Binder edits against an Abortive infection protein-like C-terminal domain-containing protein

Target, from Alphaproteobacteria: MLEATMRTILHEFGTSSVESLGFSELTSKCFVELGLQGSEAPKSAAEGKVRKMADYAKKIIIVANELRNLVGTGHGKVVGTEDELSSLDASMIASNGMILSAWLIRVAESRDPQESLV

Starting 72-residue minibinder: MSKTLSEKVIESLKNEFDPDFDFIVDLVYKKKGVDFIGGYSKEELASVRNKSQTRKLVIEEFAKYLKKVLGE

Here is the predicted structure of the unmutated complex.
């Protein structure tokens, strides 16, 4: 759901070839396009904390993808003795996917596209 | 635009394989006891017999969640 959300957002902002991006590149590009990642100084201490929360959210998205690759593919089968997630871990992954997808959609709806195709 | 961004995301999930989403669907299917913000009843989860039915249920709950939190 996060991948579909981010590809759809980037497509709406006029980004081409989004389907060719790797997951980490896709996530970083989406966060830059939404203004969630940048070099500008925060306008307040509260804004600084919100930007830090966004950075943590990005890291959660990336780690969840790495976990998918370890559990759901051949990569983790040779290394680990416990490849299955617990029901609680699965709930955390699914809930984060839904919450963060909704948040990214709301951020995207609150912004004008940075590059207009019109 | 005739469709909202959330509607476009849901349509994408209905029509295309998404490795991230289908991993979540597989977790929900295999673990049956996965309780997340989607609002499933245990009876609804117990009634699904295959991954395709589970996928449909997860899409429906995600769409419902998006409508609620986005004020649609």
């Amino acid at each position: 759901m996060l991948e579909a959300t981010m590809r759809t957002i980037l497509h709406e902002f006029g980004t081409s070839s989004v389907e060719s991006l790797g997951f980490s590149e896709l996530t970083s590009k989406c966060f830059v396009e939404l203004g969630l990642q940048g070099s500008e100084a925060p306008k307040s201490a509260a804004e600084g904390k919100v930007r830090k929360m966004a950075d943590y959210a990005k890291k959660i998205i990336i780690v969840a993808n790495e976990l998918r690759n370890l559990v759901g593919t051949g990569h983790g089968k040779v290394v680990g003795t416990e490849d299955e997630l617990s029901s609680l871990d699965a709930s955390m992954i699914a809930s984060n996917g839904m919450i963060l997808s909704a948040w990214l959609i709301r951020v995207a709806e609150s912004r004008d596209p940075q590059e207009s195709l019109v | 635009m005739s469709k909202t961004l959330s509607e476009k995301v849901i349509e994408s999930l209905k029509n295309e394989f998404d490795p991230d989403f289908d991993f979540i669907v597989d977790l929900v299917y295999k673990k049956k006891g996965v309780d997340f913000i989607g609002g499933y009843s245990k009876e609804e989860l117990a009634s699904v017999r295959n991954k395709s039915q589970t996928r449909k249920l997860v899409i429906e709950e995600f769409a419902k969640y998006l409508k609620k939190v986005l004020g649609e």

All structures and binding outcomes here were computed, not measured.

Round 1. Glutamine in place of Phe62, in binder helix 4, was predicted to be deleterious and was dropped. The ring had lain against target Met1, Met98 and Ser101. Glutamine still reached both methionines and hydrogen-bonded to the serine, but that bond probably did not repay burying a polar amide in nonpolar surroundings.

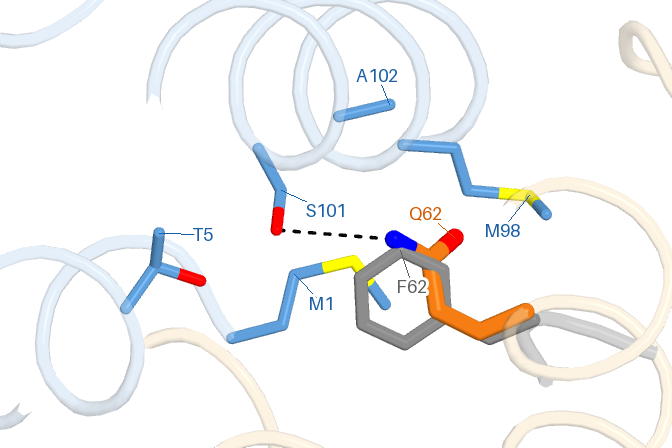
Glutamine in place of Phe62 near target Met1, Met98 and Ser101, with the old side chain gray, the new orange and target residues blue. In every panel, a dashed line is a polar contact in that particular model; some don't hold up in repeat predictions, and the text doesn't count them.

Round 2. Lysines in place of Phe17, Glu44 and Ser47, with phenylalanine in place of Val34, were predicted to be neutral and were not kept. Lys17, in a loop, grazed target Arg7; the helix 3 lysines made no lasting contact. Loop residue 34 lost target Ala90 and neighboring Phe36 lost target Ala94 and Met98, with no evident net cost.

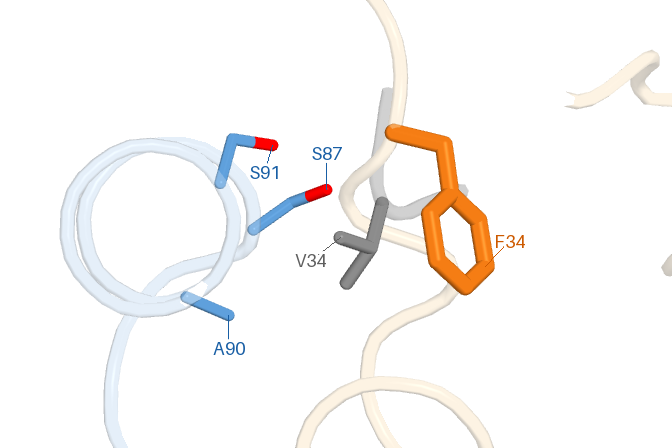
Phenylalanine in place of Val34, with target Ser87, Ala90 and Ser91.

Round 3. Tryptophan in place of Leu13, in helix 1, gave a poorer predicted binder and was discarded. It hydrogen-bonded to the backbone of target Met1 but lost leucine's contact with target Ala4. Binder Ile24 and Leu27 also lost nonpolar contacts, suggesting that the bulky ring disturbed helix 2.

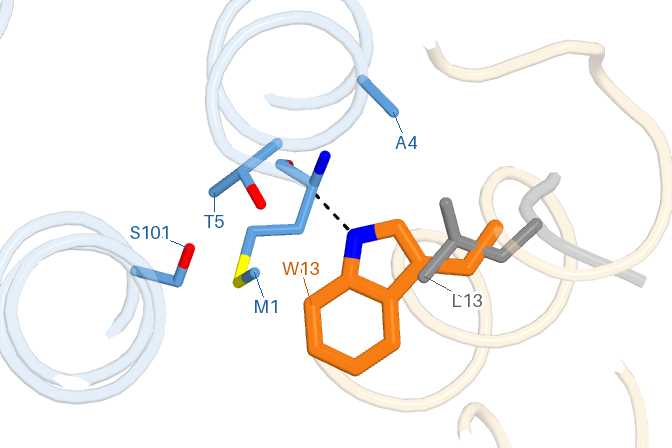
Tryptophan in place of Leu13, with target Met1, Ala4 and Thr5.

Round 4. Serine in place of Val9, isoleucines in place of Pro19 and Leu66, and tyrosine in place of Leu70 scored far below the starting design and were rejected. The model could not place this binder reliably. Val9 in helix 1 had met target Thr5 and Thr8, and both helix 4 leucines had touched target Ile105. Disrupting that packing may explain the loss, though no edit was isolated.

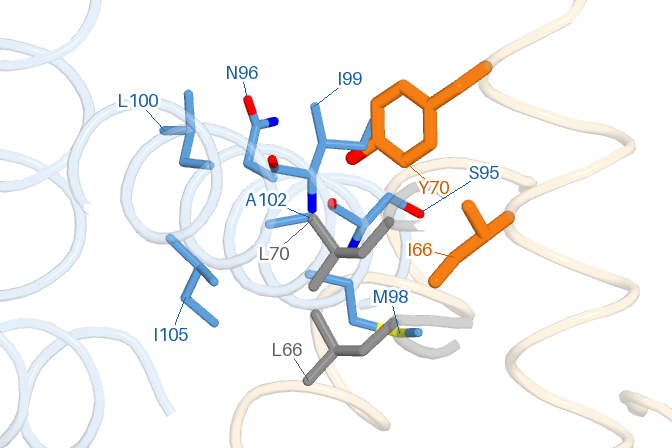
Tyrosine in place of Leu70 and isoleucine in place of Leu66, overlaid on the earlier pose near target Ile99, Ala102 and Ile105.

Round 5. With leucine in place of Met1, tryptophans in place of Leu13 and Asp20, and threonine in place of Val34, the binder was far less likely to bind, by the model, and was set aside. In helix 2, Trp20 traded aspartate's hydrogen bonds to the backbone of target Met1 and Leu2 for packing that included target Arg68 and Ile93. Thr34 lost its contacts, Leu1 had none, and Trp13 had already been unfavorable alone.

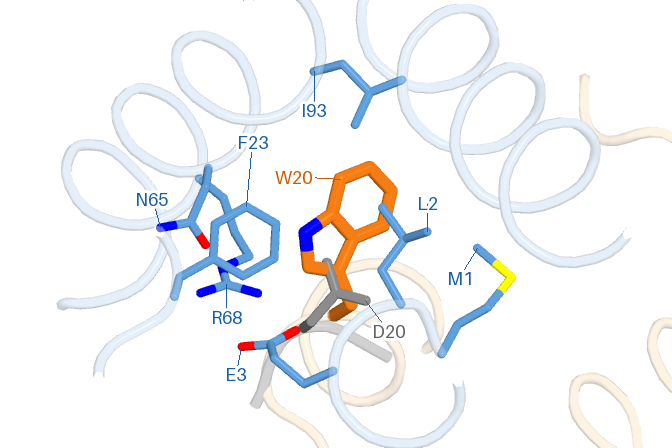
Tryptophan in place of Asp20, with target Met1, Leu2, Arg68 and Ile93.

Round 6. Phenylalanine in place of Lys31, in helix 2, was predicted to be beneficial and gave the best design so far. Lysine had hydrogen-bonded to the backbone of target Leu85, whereas the ring rested on target Ser86, Ser87 and Ala90. This uncharged patch may prefer a neutral side chain to a long, charged one.

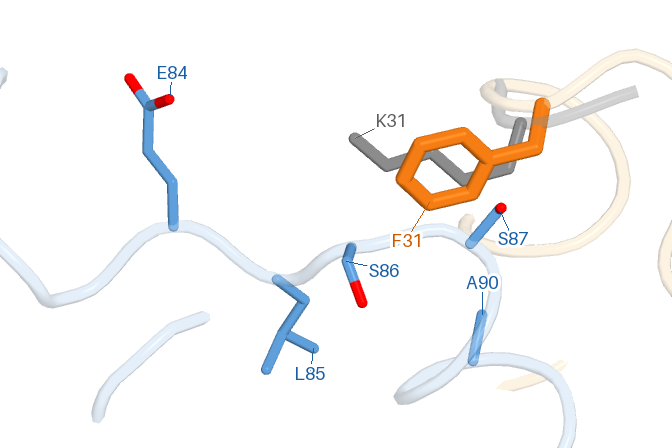
Phenylalanine in place of Lys31, with target Leu85, Ser86, Ser87 and Ala90.

Round 7. Asparagine in place of Phe31 scored level with the best design so far, so phenylalanine stayed. Asparagine touched only target Ser87, suggesting that removing lysine had mattered more than adding a ring.

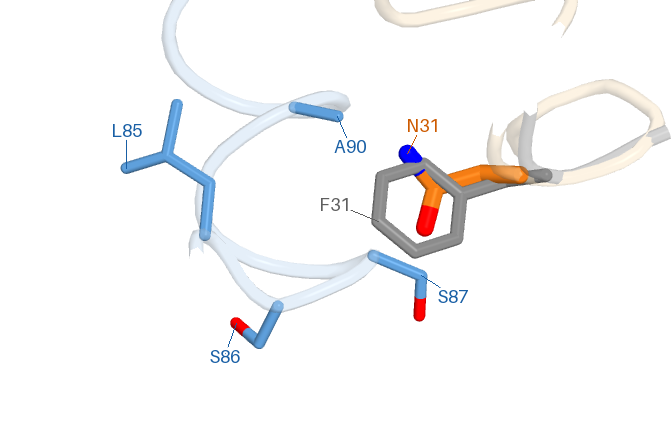
Asparagine in place of Phe31, with target Ser86, Ser87 and Ala90.

Round 8. Alanine in place of Val9, glutamate in place of Asp20 and leucine in place of Phe31 were together predicted to be neutral and were not adopted. Ala9 only brushed the target, and Leu31 kept just target Ser87. Glu20 hydrogen-bonded to the backbone of target Met1, Leu2 and Glu3, apparently preserving aspartate's role: carboxylates suit the exposed backbone amides at the start of a helix.

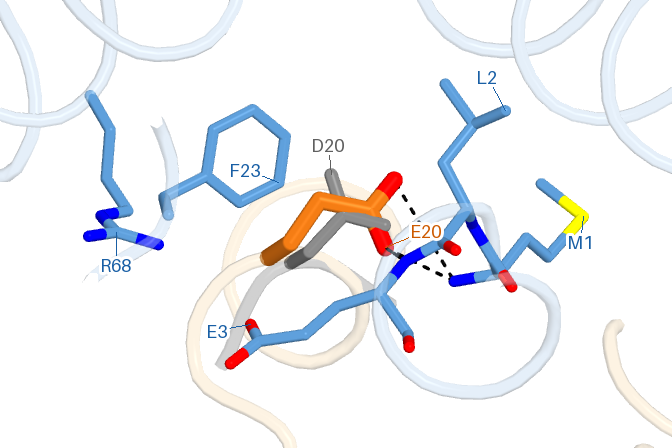
Glutamate in place of Asp20, with target Met1, Leu2 and Glu3.

Round 9. Histidine in place of Asp20, glutamine in place of Phe23 and glutamate in place of Val34 made a poorer predicted binder, which was dropped. His20 hydrogen-bonded to target Glu3 and Asn65 instead of the backbone. Gln23, in helix 2, lost target Val71 and Ile93, while Glu34 shifted from target Ala90 and Ser91 to Ser87. Lost backbone bonds and thinner nonpolar packing could both have contributed.

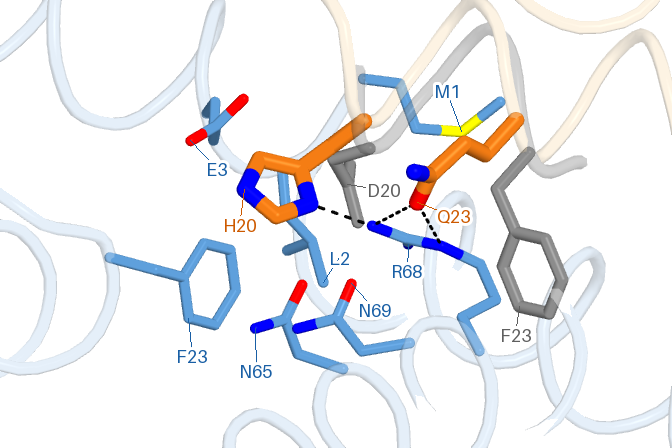
Histidine in place of Asp20 and glutamine in place of Phe23, with target Glu3, Asn65 and Arg68.

Round 10. Glutamate in place of Leu5, threonine in place of Asp18, phenylalanine in place of Asp20 and lysine in place of Val69 were predicted to be strongly deleterious and were discarded. No reliable complex emerged. Leu5, in helix 1, had covered target Thr8, Ile9 and Ile105, a poor site for a charge, and both aspartates had bonded to target backbone. The individual effects could not be separated.

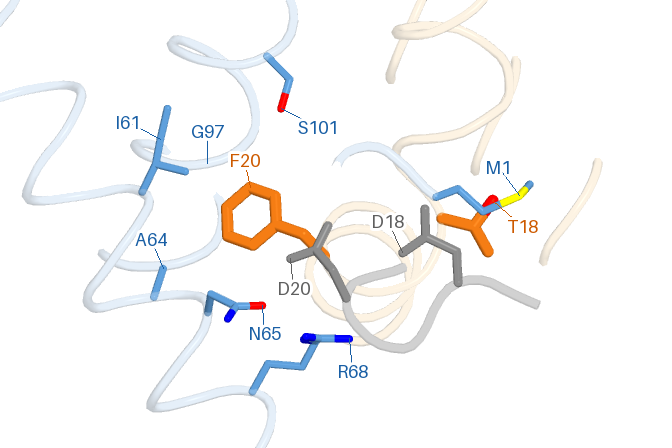
Phenylalanine in place of Asp20 and threonine in place of Asp18, with target Met1, Asn65 and Arg68.

Round 11. Methionine in place of loop residue Phe36 was predicted to be neutral and was not retained. Both contacted target Ala94 and Met98, so a flexible nonpolar chain apparently served as well as a ring.

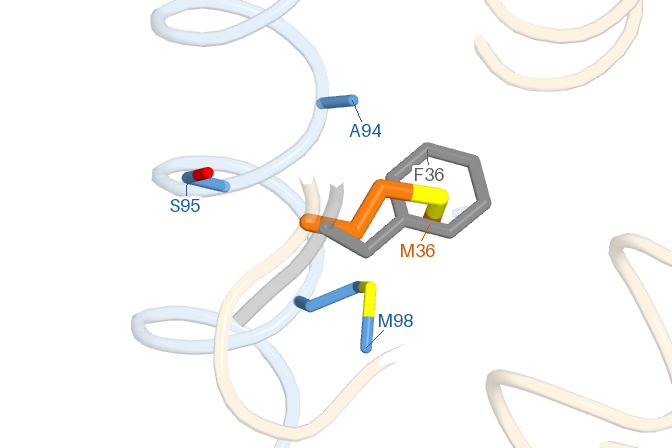
Methionine in place of Phe36, with target Ala94, Ser95 and Met98.

Round 12. Tyrosines in place of Asp18 and Ile37, with histidine in place of Phe31, scored above the best design so far and were carried forward. Loop residue Tyr18 lay against target Glu3 and Ala4, removing a like-charge pairing with Glu3. His31 restored the hydrogen bond to target Leu85, and loop residue Tyr37 added one from its backbone to target Ser95. Binder Lys30 gained a salt bridge with target Glu84. Any of these could have helped.

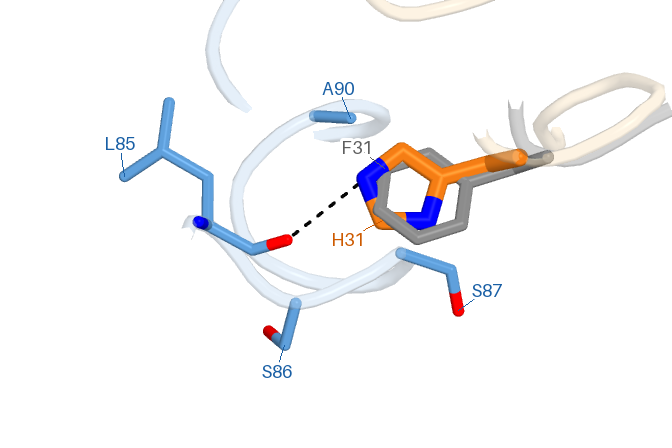
Histidine in place of Phe31, with target Leu85, Ser86 and Ser87.

Round 13. Aspartate in place of Tyr18, leucines in place of Phe21 and Val34, and valine in place of Tyr37 were predicted to be deleterious and were rejected. Leu21 in helix 2, Leu34 and Val37 kept their predecessors' partners. However, Asp18 again sat near target Glu3, and binder Lys30 lost its salt bridge, so poorer electrostatics was a plausible cause.

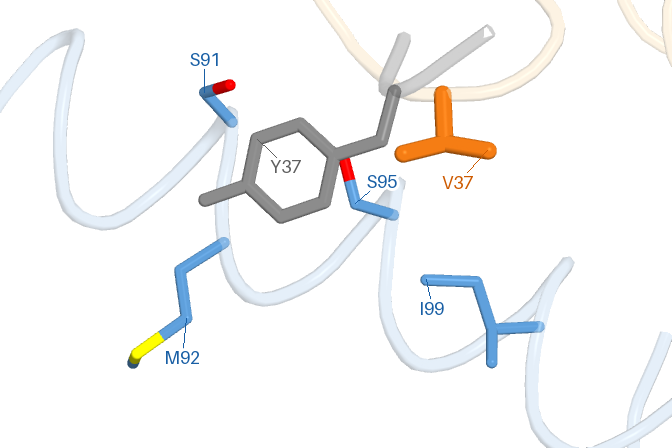
Valine in place of Tyr37, with target Ser95 and Ile99.

Round 14. Phenylalanines in place of Tyr37 and Tyr65, lysine in place of Glu61 and alanine in place of Val69 produced a better predicted binder, which became the best design so far. Phe37 lost the bond to target Ser95 but reached target Met98. In helix 4, Phe65 stayed against target Met98 and Ile99, Ala69 kept a backbone bond to target Arg106, and Lys61 made no lasting contact. Shedding two hydroxyls may have suited this nonpolar patch, though neither removal was tested alone.

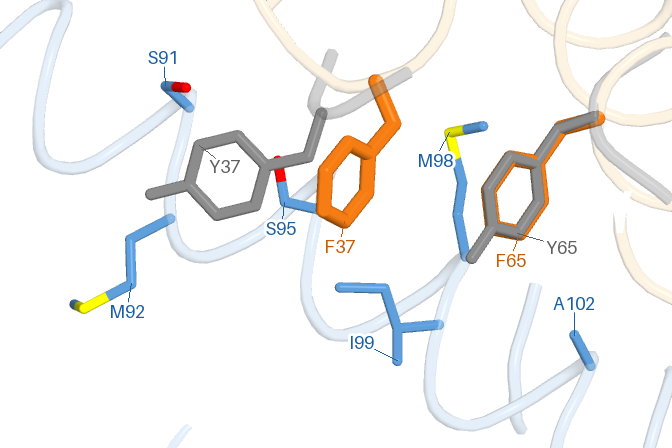
Phenylalanines in place of Tyr37 and Tyr65, with target Ser95, Met98 and Ile99.

Round 15. Asparagine in place of Ser12, arginine in place of Asp20, tyrosine in place of Phe36 and isoleucine in place of Leu66 scored far below the best design so far and were dropped. Arg20 formed a salt bridge with target Glu3 but gave up the bonds to target backbone and approached positively charged target Arg68. Tyr36 left target Ala94, Ser95 and Met98 for Ser91. These losses probably outweighed a hydrogen bond from helix 1 Asn12 to target Thr8; Ile66 kept leucine's contacts.

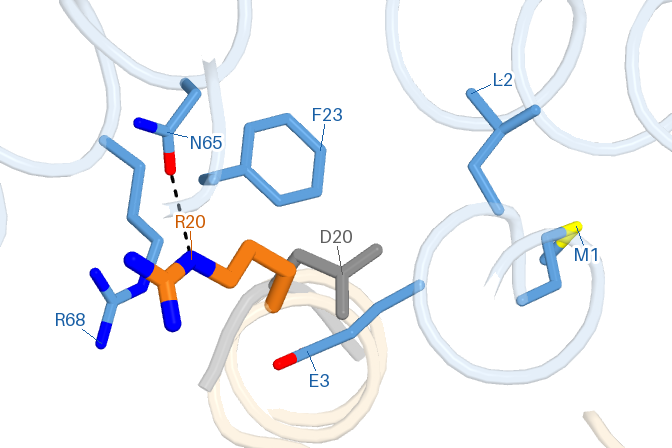
Arginine in place of Asp20, with target Met1, Leu2, Glu3 and Arg68.

Round 16. Glutamine in place of Phe36, tryptophan in place of Phe62 and isoleucine in place of Leu70 made binding much less likely, by the model, and were discarded. Gln36 had no lasting contact, Trp62 lost target Ser101 and Ile70 lost target Ala102. Together they probably loosened the nonpolar packing around target Met98.

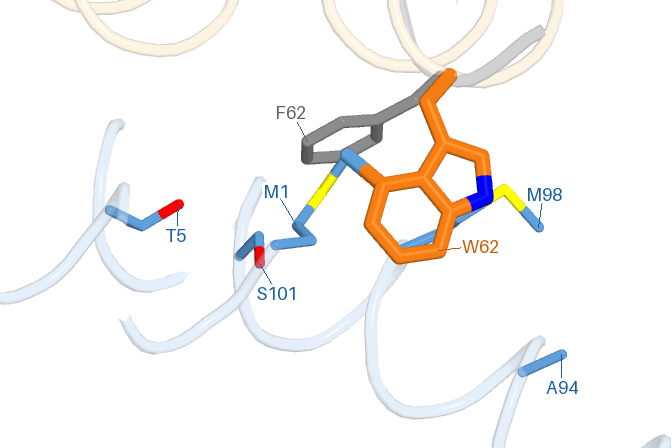
Tryptophan in place of Phe62, with target Met1, Met98 and Ser101.

The best design overall came from round 14. It carried Tyr18, His31, Phe37, Lys61, Phe65 and Ala69, had a confidently modelled interface, and was a far better predicted binder than the starting design.

Final sequence: MSKTLSEKVIESLKNEFYPDFDFIVDLVYKHKGVDFFGGYSKEELASVRNKSQTRKLVIEKFAKFLKKALGE

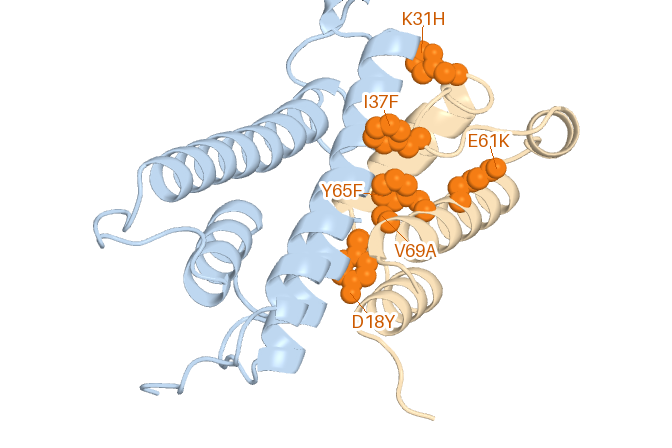
The final complex, with the target pale blue, the binder pale orange and side chains that differ from the start as orange spheres.

The predictions favored nonpolar coverage of target Met1, Ala94, Met98 and Ile99, with phenylalanines at binder positions 37, 62 and 65 and phenylalanine or methionine at 36. Binder leucines 5, 66 and 70 covered target Ile105, while Phe23 and Leu27 extended the packing to target Val71 and Ile93. Polar preferences were more local: a carboxylate at binder position 20 for the target's N-terminal backbone, and an uncharged residue at 31 beside target Ser87. Tyrosine at binder position 18 appeared preferable to an acid beside target Glu3.

The clearest substitutions to avoid were glutamine at binder position 62 and tryptophan at 13. Designs that removed the carboxylate at 20 or put a polar group at 36 also fared poorly in the model, although those edits were only tested in combination with others.